Fitting a nanobody to a rubrerythrin family protein

The surface covered by this nanobody consisted mainly of one face of a helix and the proline-rich loop that follows it, with an arginine from another helix to one side. It belonged to a rubrerythrin family protein from Bacillota. Every binding outcome below was computed from a predicted structure, and nothing was measured.

Target sequence: MLSGGVKMFTDFNKFIMDLQTAINGESEAIEFYNKLLEIAPCEEARDFIRHIRDDEMKHYRMFTQLYISLCGRPPVVMEPQVRVTEFCRDVKKAVKDELEAAELYRSMLLSTTNMRIRDIMFETMTDEMEHATRLTFIYSMSDCHEPECETGTN

Starting nanobody: EVQLVESGGGLVQPGGSLRLSCAASGVTFSDYDMGWFRQAPGKGREFVATHTKEGGGERTNYADSVKGRFTISRDNAGNSVYLQMNSLRAEDTAVYYCLFWRFDPERPYLLLFYWGQGTQVTVSS

Predicted structure:
Amino acid sequence: MLSGGVKMFTDFNKFIMDLQTAINGESEAIEFYNKLLEIAPCEEARDFIRHIRDDEMKHYRMFTQLYISLCGRPPVVMEPQVRVTEFCRDVKKAVKDELEAAELYRSMLLSTTNMRIRDIMFETMTDEMEHATRLTFIYSMSDCHEPECETGTN
Amino acid sequence: EVQLVESGGGLVQPGGSLRLSCAASGVTFSDYDMGWFRQAPGKGREFVATHTKEGGGERTNYADSVKGRFTISRDNAGNSVYLQMNSLRAEDTAVYYCLFWRFDPERPYLLLFYWGQGTQVTVSS
């Protein structure tokens, strides 16, 4: 029976570890975007960043609720240590982090047959892809200018 | 001070029913998500049912082992959450706990949560 437990996840322990990683990442992202809002150059950039931040709050709540249901206990989450100092560089970093999060969420989606969990991972994965697009757009419109790519630096 | 008190446990024969209650004091009840969890002897605590405010509406979720037999509900006026347990089986024997939690809106990394003390359910011929 597919609902008998063991077949629901490819590797349950790995899924829980990835979920904890996701929860930590989402809490850090919320703080990151709150700080990024403080240095955003215009209202259109702030609108996009608020949208992203609100989605990360949604993700954090969804993942926390999922963790409680799977583990029978609340997750442990540390206060985020996040530094935001330069808009263009930090937006570029955020694009990369959003893409990596999307990849993690896809791997978590592919590791389970539970339809509710797959729906959660699909929604959050596609949100992170959307966020990367929004961040790329505000990078482009904010007169962020970097020289050609250099090996091992950015 | 926040306090959660479970009641309604007891001894029941297979196929029987019980209704568990979890009464809350010291909280604005409508701010919380809530759930029921259980711990059988020698096992870890496991999820039974949740009642959450997901997606702008209320959502219930159930462990596969209890779907169709158990129903979670909440009474905001009475500051209580219930678990109606029908068609009970020996494997439902456990201590049942309620859990209330909320996210701090100003410090999103803070999860405030409270466990009840537990109520014993024993399903035995």

Residues are numbered sequentially along each chain, not by an antibody scheme. In the starting model, the binder's CDR3 laid W101 and F103 on the target helix between Y60 and I68, while Y109, L111 and F113 reached the target loop between P74 and P80. From the binder's framework, F37 rested on target I68 and G72, F47 touched target S69, and N61 hydrogen-bonded to target R116. Each mutant was made from the current lead, the best design up to that point, and compared with it.

1. L99Y+Y109P, both in CDR3, outperformed the starting design in silico. L99 had only grazed target I68, whereas tyrosine packed against it and hydrogen-bonded to target Q65. A ring tipped with a hydroxyl plausibly suited these neighbouring nonpolar and polar side chains. P109 preserved the backbone hydrogen bond to target Y60 and the packing on E79 and P80. The binder also shifted, and its W101 gained a hydrogen bond to target Q65 as its D33 lost one. Neither substitution could be credited alone, and both were carried forward.

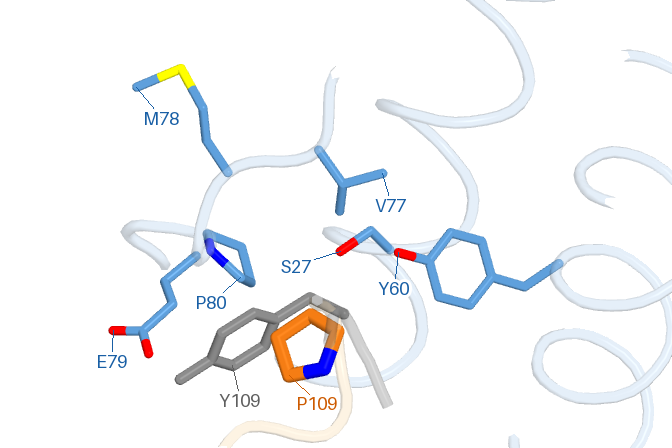
Y109P is shown near target Y60, E79 and P80, with the old side chain gray, the new one orange and target residues blue. Only one of the repeated predictions is pictured each time, with dashes for its possible hydrogen bonds; a bond that most other predictions lack is treated as absent in the text.

2. W101Q+F103W+L110V was predicted to be severely damaging. In the current lead, these CDR3 residues spanned helix and loop: W101 lay across target R61, T64, Q65 and I68, F103 met Y60 and R61, and L110 met V77 and M78. The mutant could not be placed reliably on the target. Losing the broad tryptophan ring at 101 was a plausible cause, though not an isolated one.

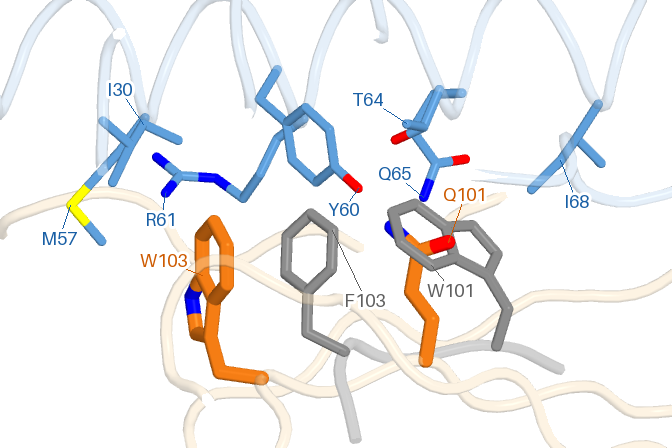
F103W and W101Q are shown against target Y60, R61, T64, Q65 and I68.

3. K53R+P109Y left predicted binding essentially unchanged. In CDR2, K53 had made no consistent contact, while R53 formed a backbone hydrogen bond with target R61. Y109 retained the contacts of proline and added target M78, but binder L110 lost its packing on target V77 and M78. Gains and losses may have cancelled, and the current lead was kept.

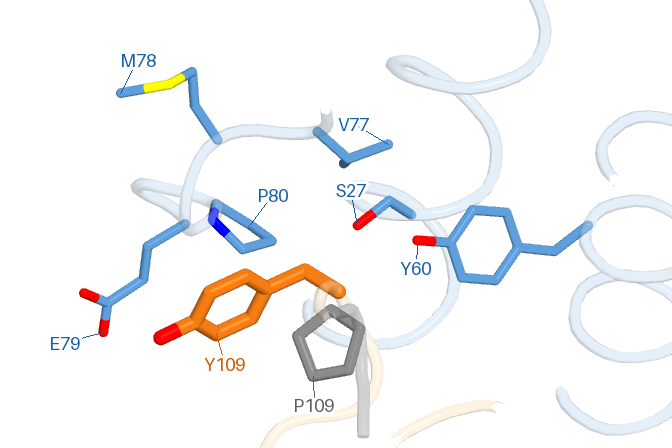
P109Y appears beside target Y60 and the loop from V77 to P80.

4. With G57R in CDR2, predicted binding was much weaker. Neither residue touched the target consistently, yet the binder shifted, losing the hydrogen bond from Y99 to target Q65 and some packing on target I68 and V77. The effect was presumably indirect, since glycine permits backbone shapes that arginine adopts poorly.

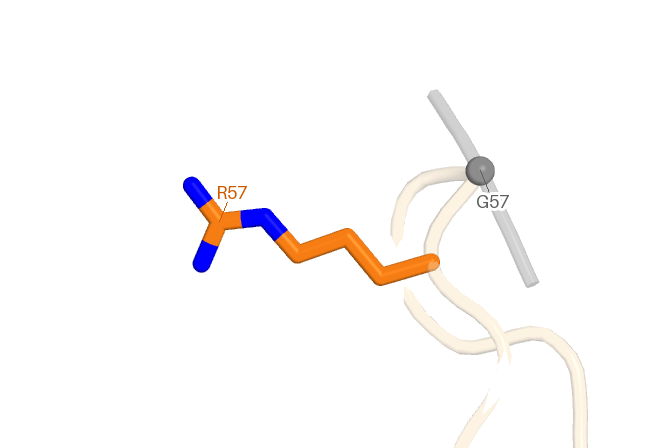
G57R is shown with no target residue close enough to be drawn.

5. R107Y+L111Y was predicted to destabilize the complex greatly. Within CDR3, R107 had formed a salt bridge with target E79, and L111 had nestled against target T64, P75 and V77. No dependable arrangement emerged for the mutant. Tyrosine removed the charge at one site and may have crowded the other, and either could have contributed.

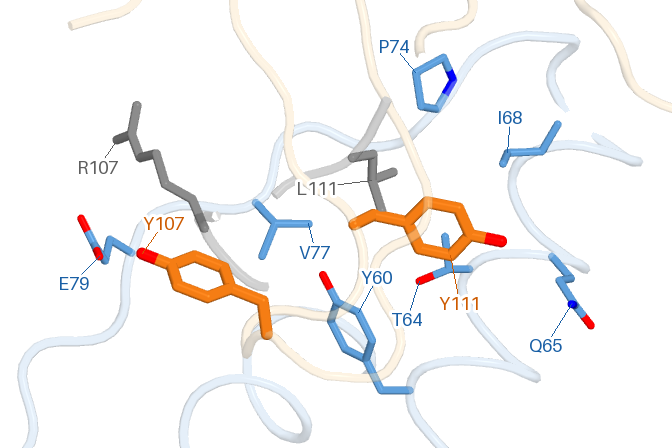
L111Y and R107Y are drawn with target residues including T64, P74, V77 and E79.

6. W101Q+P109R underperformed badly in silico. W101 had supplied broad packing on the target helix and a hydrogen bond to Q65, while P109 had rested on target E79 and P80. The mutant's placement was too uncertain to reveal new contacts. Glutamine can hydrogen-bond but cannot cover a surface as tryptophan does, so suspicion of W101Q grew, although it again had company.

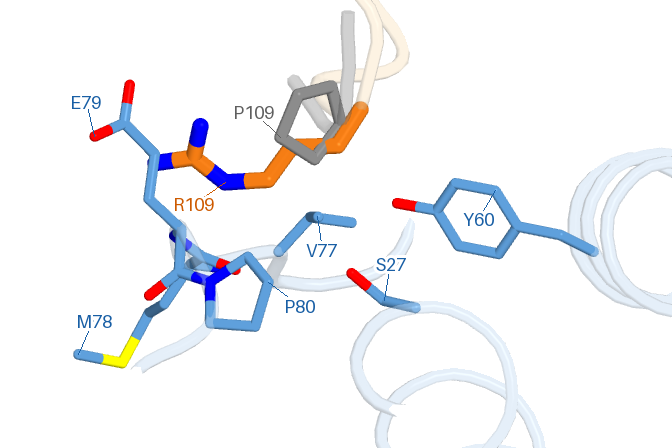
P109R, overlaid on the current lead's pose, is shown near target Y60, E79 and P80.

7. Predicted binding was weaker for F103Y+L111I. Y103 still lay against target Y60 but gave up the contact that phenylalanine had made with R61. I111 kept target T64 and P75 but no longer reached V77. Each CDR3 substitution thus trimmed the packing, and this mutant alone could not show which mattered.

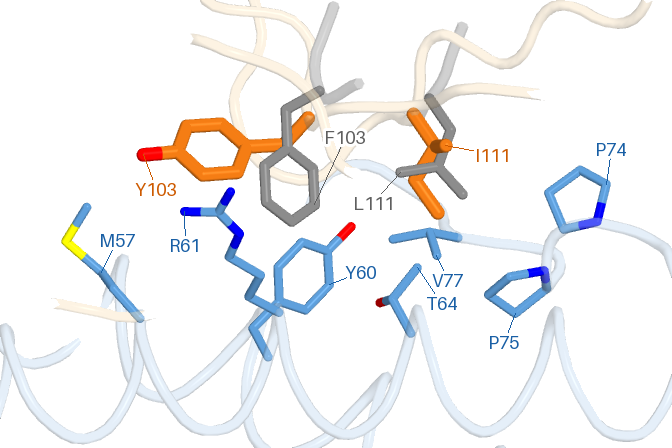
L111I and F103Y are seen among target Y60, R61, T64, P75 and V77.

8. D33Y+F113L was expected to hurt binding greatly. In the current lead, D33 of CDR1 formed a salt bridge with target R61, and F113 of CDR3 spanned target I68 and P74. Modelling gave the mutant no trustworthy position. The missing negative charge, the missing aromatic ring at 113, or both may have been responsible.

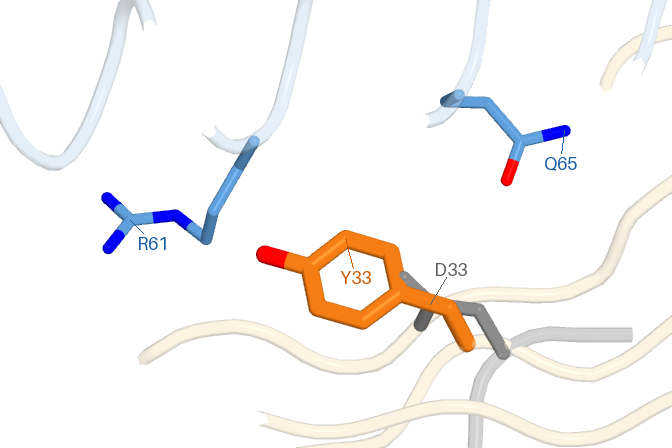
D33Y is shown next to target R61 and Q65.

9. D33Y+F103D+L111T had far weaker predicted binding. It removed the charge paired with target R61, the ring on target Y60 and R61, and the leucine against target T64, P75 and V77. No reliable complex was obtained, so the cost could not be divided among the three sites.

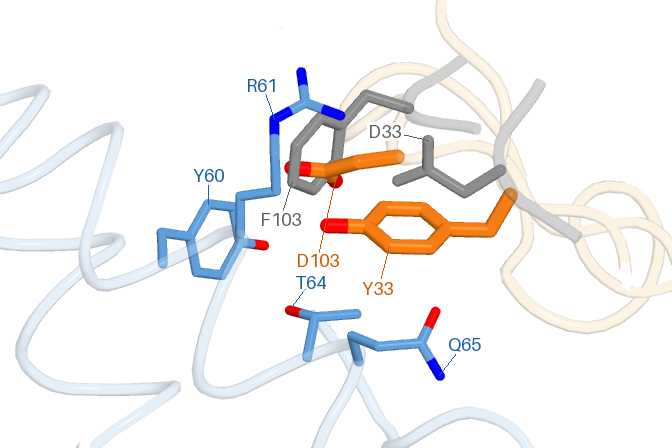
F103D and D33Y, overlaid on the current lead's pose, appear with target Y60, R61, T64 and Q65.

10. L111I was predicted to be advantageous and became part of the current lead. Isoleucine kept target T64 and P75 and lost V77, while binder R59 came near the like-charged target R116. These contacts did not explain the gain, although branching close to the backbone may have steadied CDR3. The result did implicate F103Y as the harmful substitution in mutant 7.

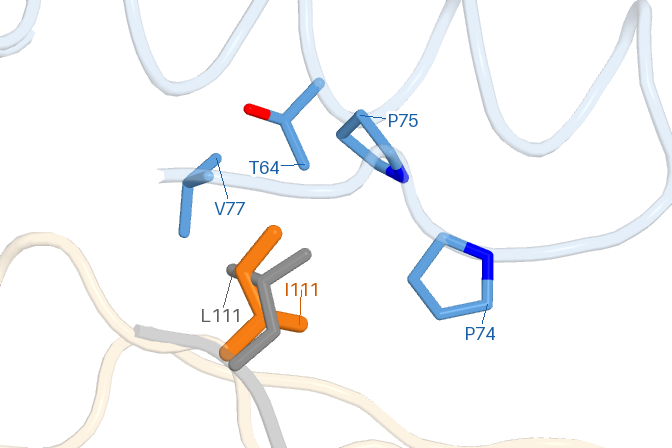
L111I is drawn against target T64, P74, P75 and V77.

11. K53R+F103E+P109Y was predicted to stabilize the complex, and all three substitutions were carried forward. In the current lead K53 now lay against target R61 despite their like charges, and R53 did the same. F103 had packed on target Y60, R61 and T64, whereas E103 only skimmed the first two. Y109 kept the backbone hydrogen bond to target Y60 and extended its packing from P80 alone to V77 through P80. Elsewhere, binder E58 gained a salt bridge with target R116, and binder R107 lost its bridge to target E79. Wider loop coverage or a negative charge near target R61 may have helped, but neither was isolated, and K53R+P109Y had been neutral in an earlier background.

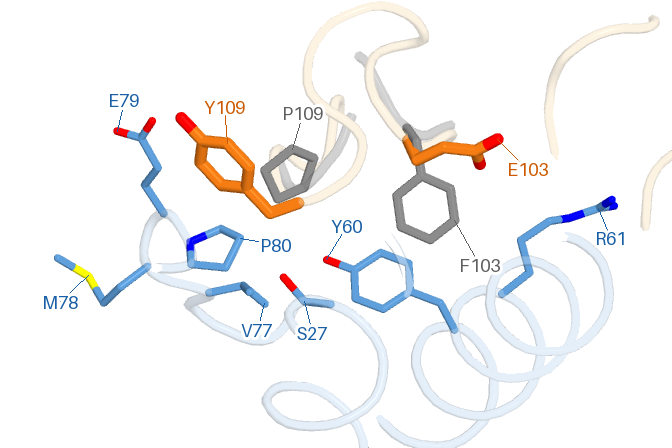
P109Y and F103E are shown with target Y60, R61 and V77 through P80.

12. Y109R+I111L underperformed the current lead by a wide margin in silico. R109 formed a salt bridge with target E79 but lost the packing on M78 and the backbone hydrogen bond to Y60, which now bonded to binder P108. L111 exchanged target T64 for Y60 and V77, reversing a previously favorable substitution. The new charge pair evidently did not compensate for the other changes.

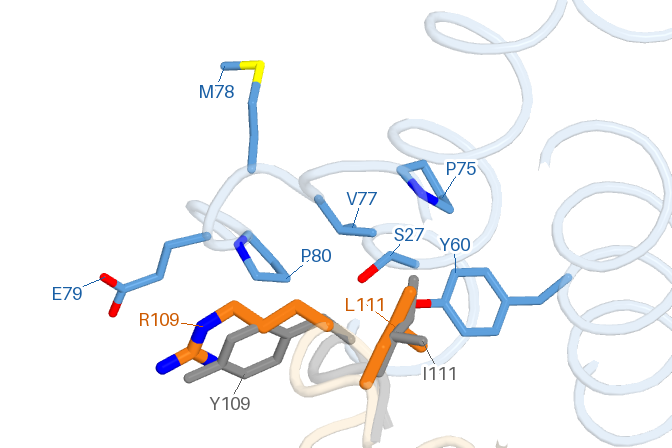
Y109R and I111L appear alongside target Y60, P75, V77, M78, E79 and P80.

13. R53K+I111A was predicted to be highly damaging. K53 stayed near the positive charge of target R61 but no longer packed on it. A111 lost target T64 and P75 and merely brushed Y60, and binder W101 lost its hydrogen bond to target Q65. Because earlier leads had carried lysine at 53, the space left by alanine seemed the likelier cause.

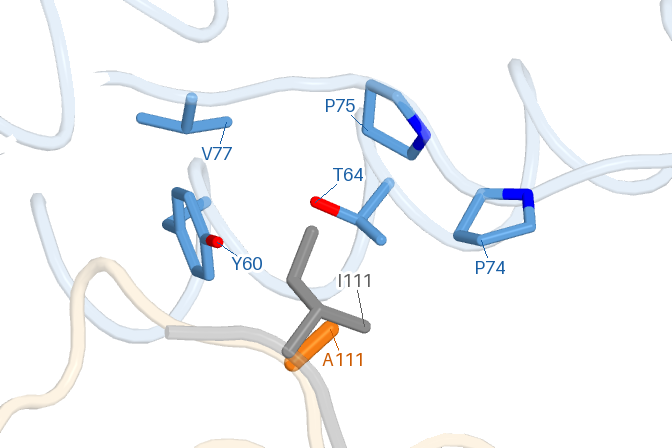
I111A is shown facing target Y60, T64, P74, P75 and V77.

14. For P108E+I111P, predicted binding was much weaker. In CDR3, P108 had scarcely met target Y60, while E108 packed on target M57. P111 touched target V77 in place of T64 and P75, and binder Y109 gained target S27 while losing M78. Removing one proline and inserting another probably reshaped CDR3 in a way that the added contacts could not offset.

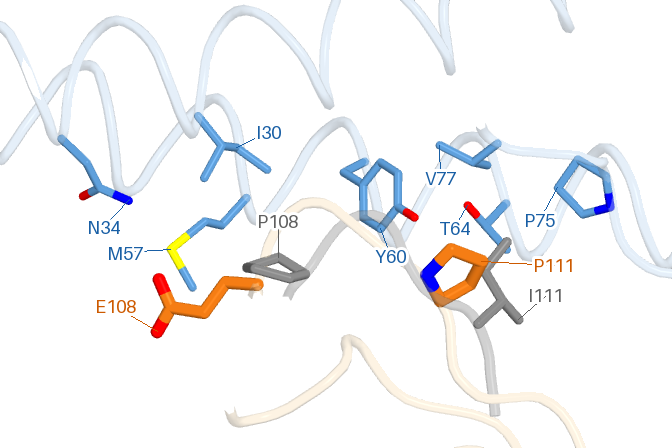
I111P and P108E are drawn near target M57, Y60, T64, P75 and V77.

15. T50S+F113D was predicted to destabilize the complex sharply. In CDR2, S50 hydrogen-bonded to target Q65, on which threonine had packed. D113 kept target P74 but lost I68. Also gone were the hydrogen bonds from binder R45 and Y99 to target G72 and Q65, respectively, and the packing of binder I111 on target P75. A charge on this nonpolar patch was the more plausible culprit, though T50S was not tested separately.

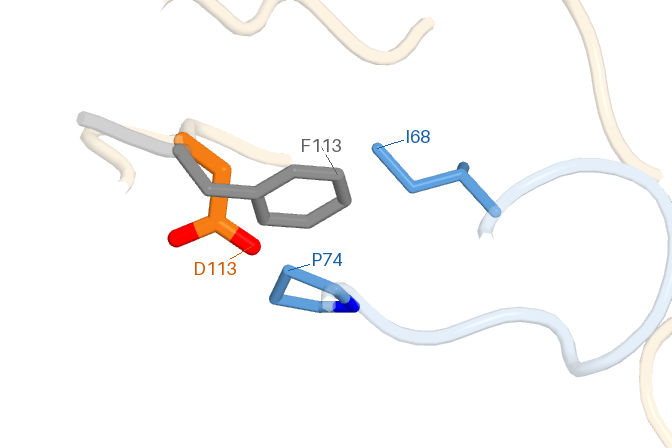
F113D is shown beside target I68 and P74.

16. Y109T was expected to hurt binding. Threonine retained the backbone hydrogen bond to target Y60 and the contact with P80, but traded V77, M78 and E79 for S27 and I30. Tyrosine and proline had both served in leads, suggesting that a ring fitted this stretch of target loop better than a small polar side chain.

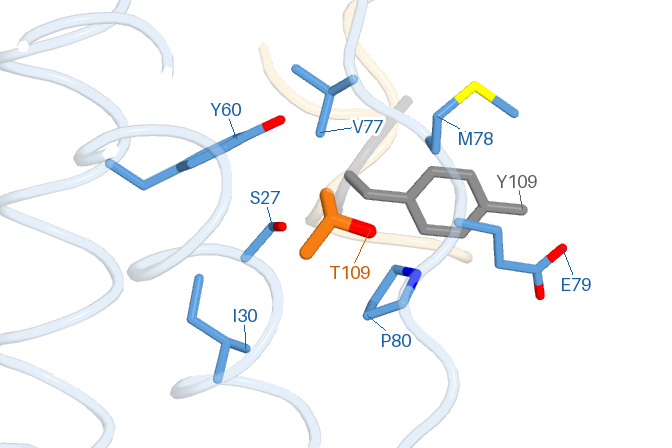
Y109T appears with target S27, I30, Y60 and V77 through P80.

17. E58D in CDR2 was predicted to be tolerated, with no clear gain or loss. Glutamate had formed a salt bridge with target R116, whereas the shorter aspartate made no lasting contact. That bridge therefore seemed to contribute little, and the current lead kept E58.

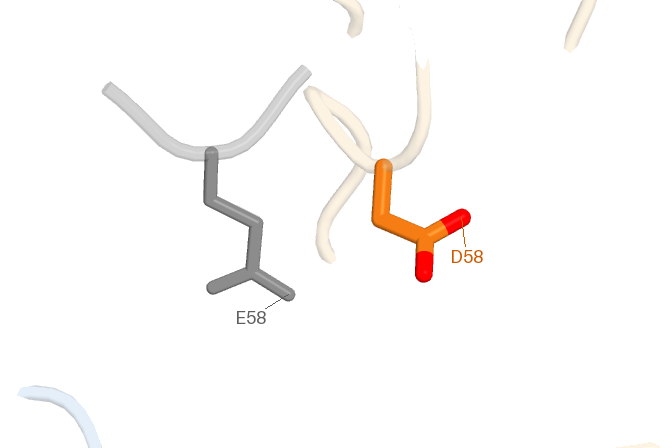
E58D is shown with the earlier binder overlaid on the new pose and no target residue near enough to draw.

The best design overall was mutant 11, which far outperformed the starting nanobody in silico and had a confidently predicted interface. It differed from the start by K53R+L99Y+F103E+L111I, position 109 having returned to tyrosine.

Final nanobody: EVQLVESGGGLVQPGGSLRLSCAASGVTFSDYDMGWFRQAPGKGREFVATHTREGGGERTNYADSVKGRFTISRDNAGNSVYLQMNSLRAEDTAVYYCYFWREDPERPYLILFYWGQGTQVTVSS

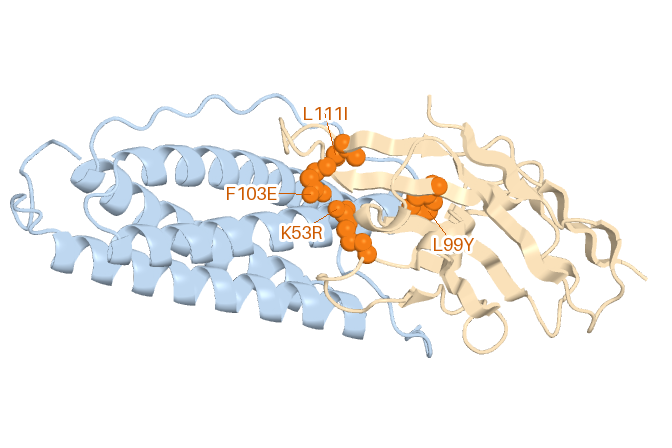
The whole final complex is shown with the target pale blue, the binder pale orange and the side chains that differ from the start as orange spheres.

Taken together, the predictions favored a binder whose CDR3 covered the target's helix and loop with aromatic and aliphatic side chains. On the helix, binder Y99 and W101 each combined packing on target I68 with a hydrogen bond to Q65, and binder F113 linked target I68 to P74. Support for these three rings came from combined substitutions. Single substitutions favored isoleucine over leucine at binder 111, against target T64 and P75, and tyrosine over threonine at binder 109, along target V77 to P80. Framework residues F37, R45, F47 and N61 added further contacts but were never varied. Binder position 103 did not require a ring in the final background, and the salt bridge from binder 58 appeared dispensable.

The predictions disfavored arginine in place of binder G57, despite its lack of steady contacts, and tyrosine in place of F103. They also disfavored combinations that removed the binder's rings at 101 or 113, replaced D33 with tyrosine, put arginine at 109, or made 111 tiny, polar, bulky or proline. On this surface, a new salt bridge or hydrogen bond was generally a poor predicted exchange for well-fitted nonpolar packing.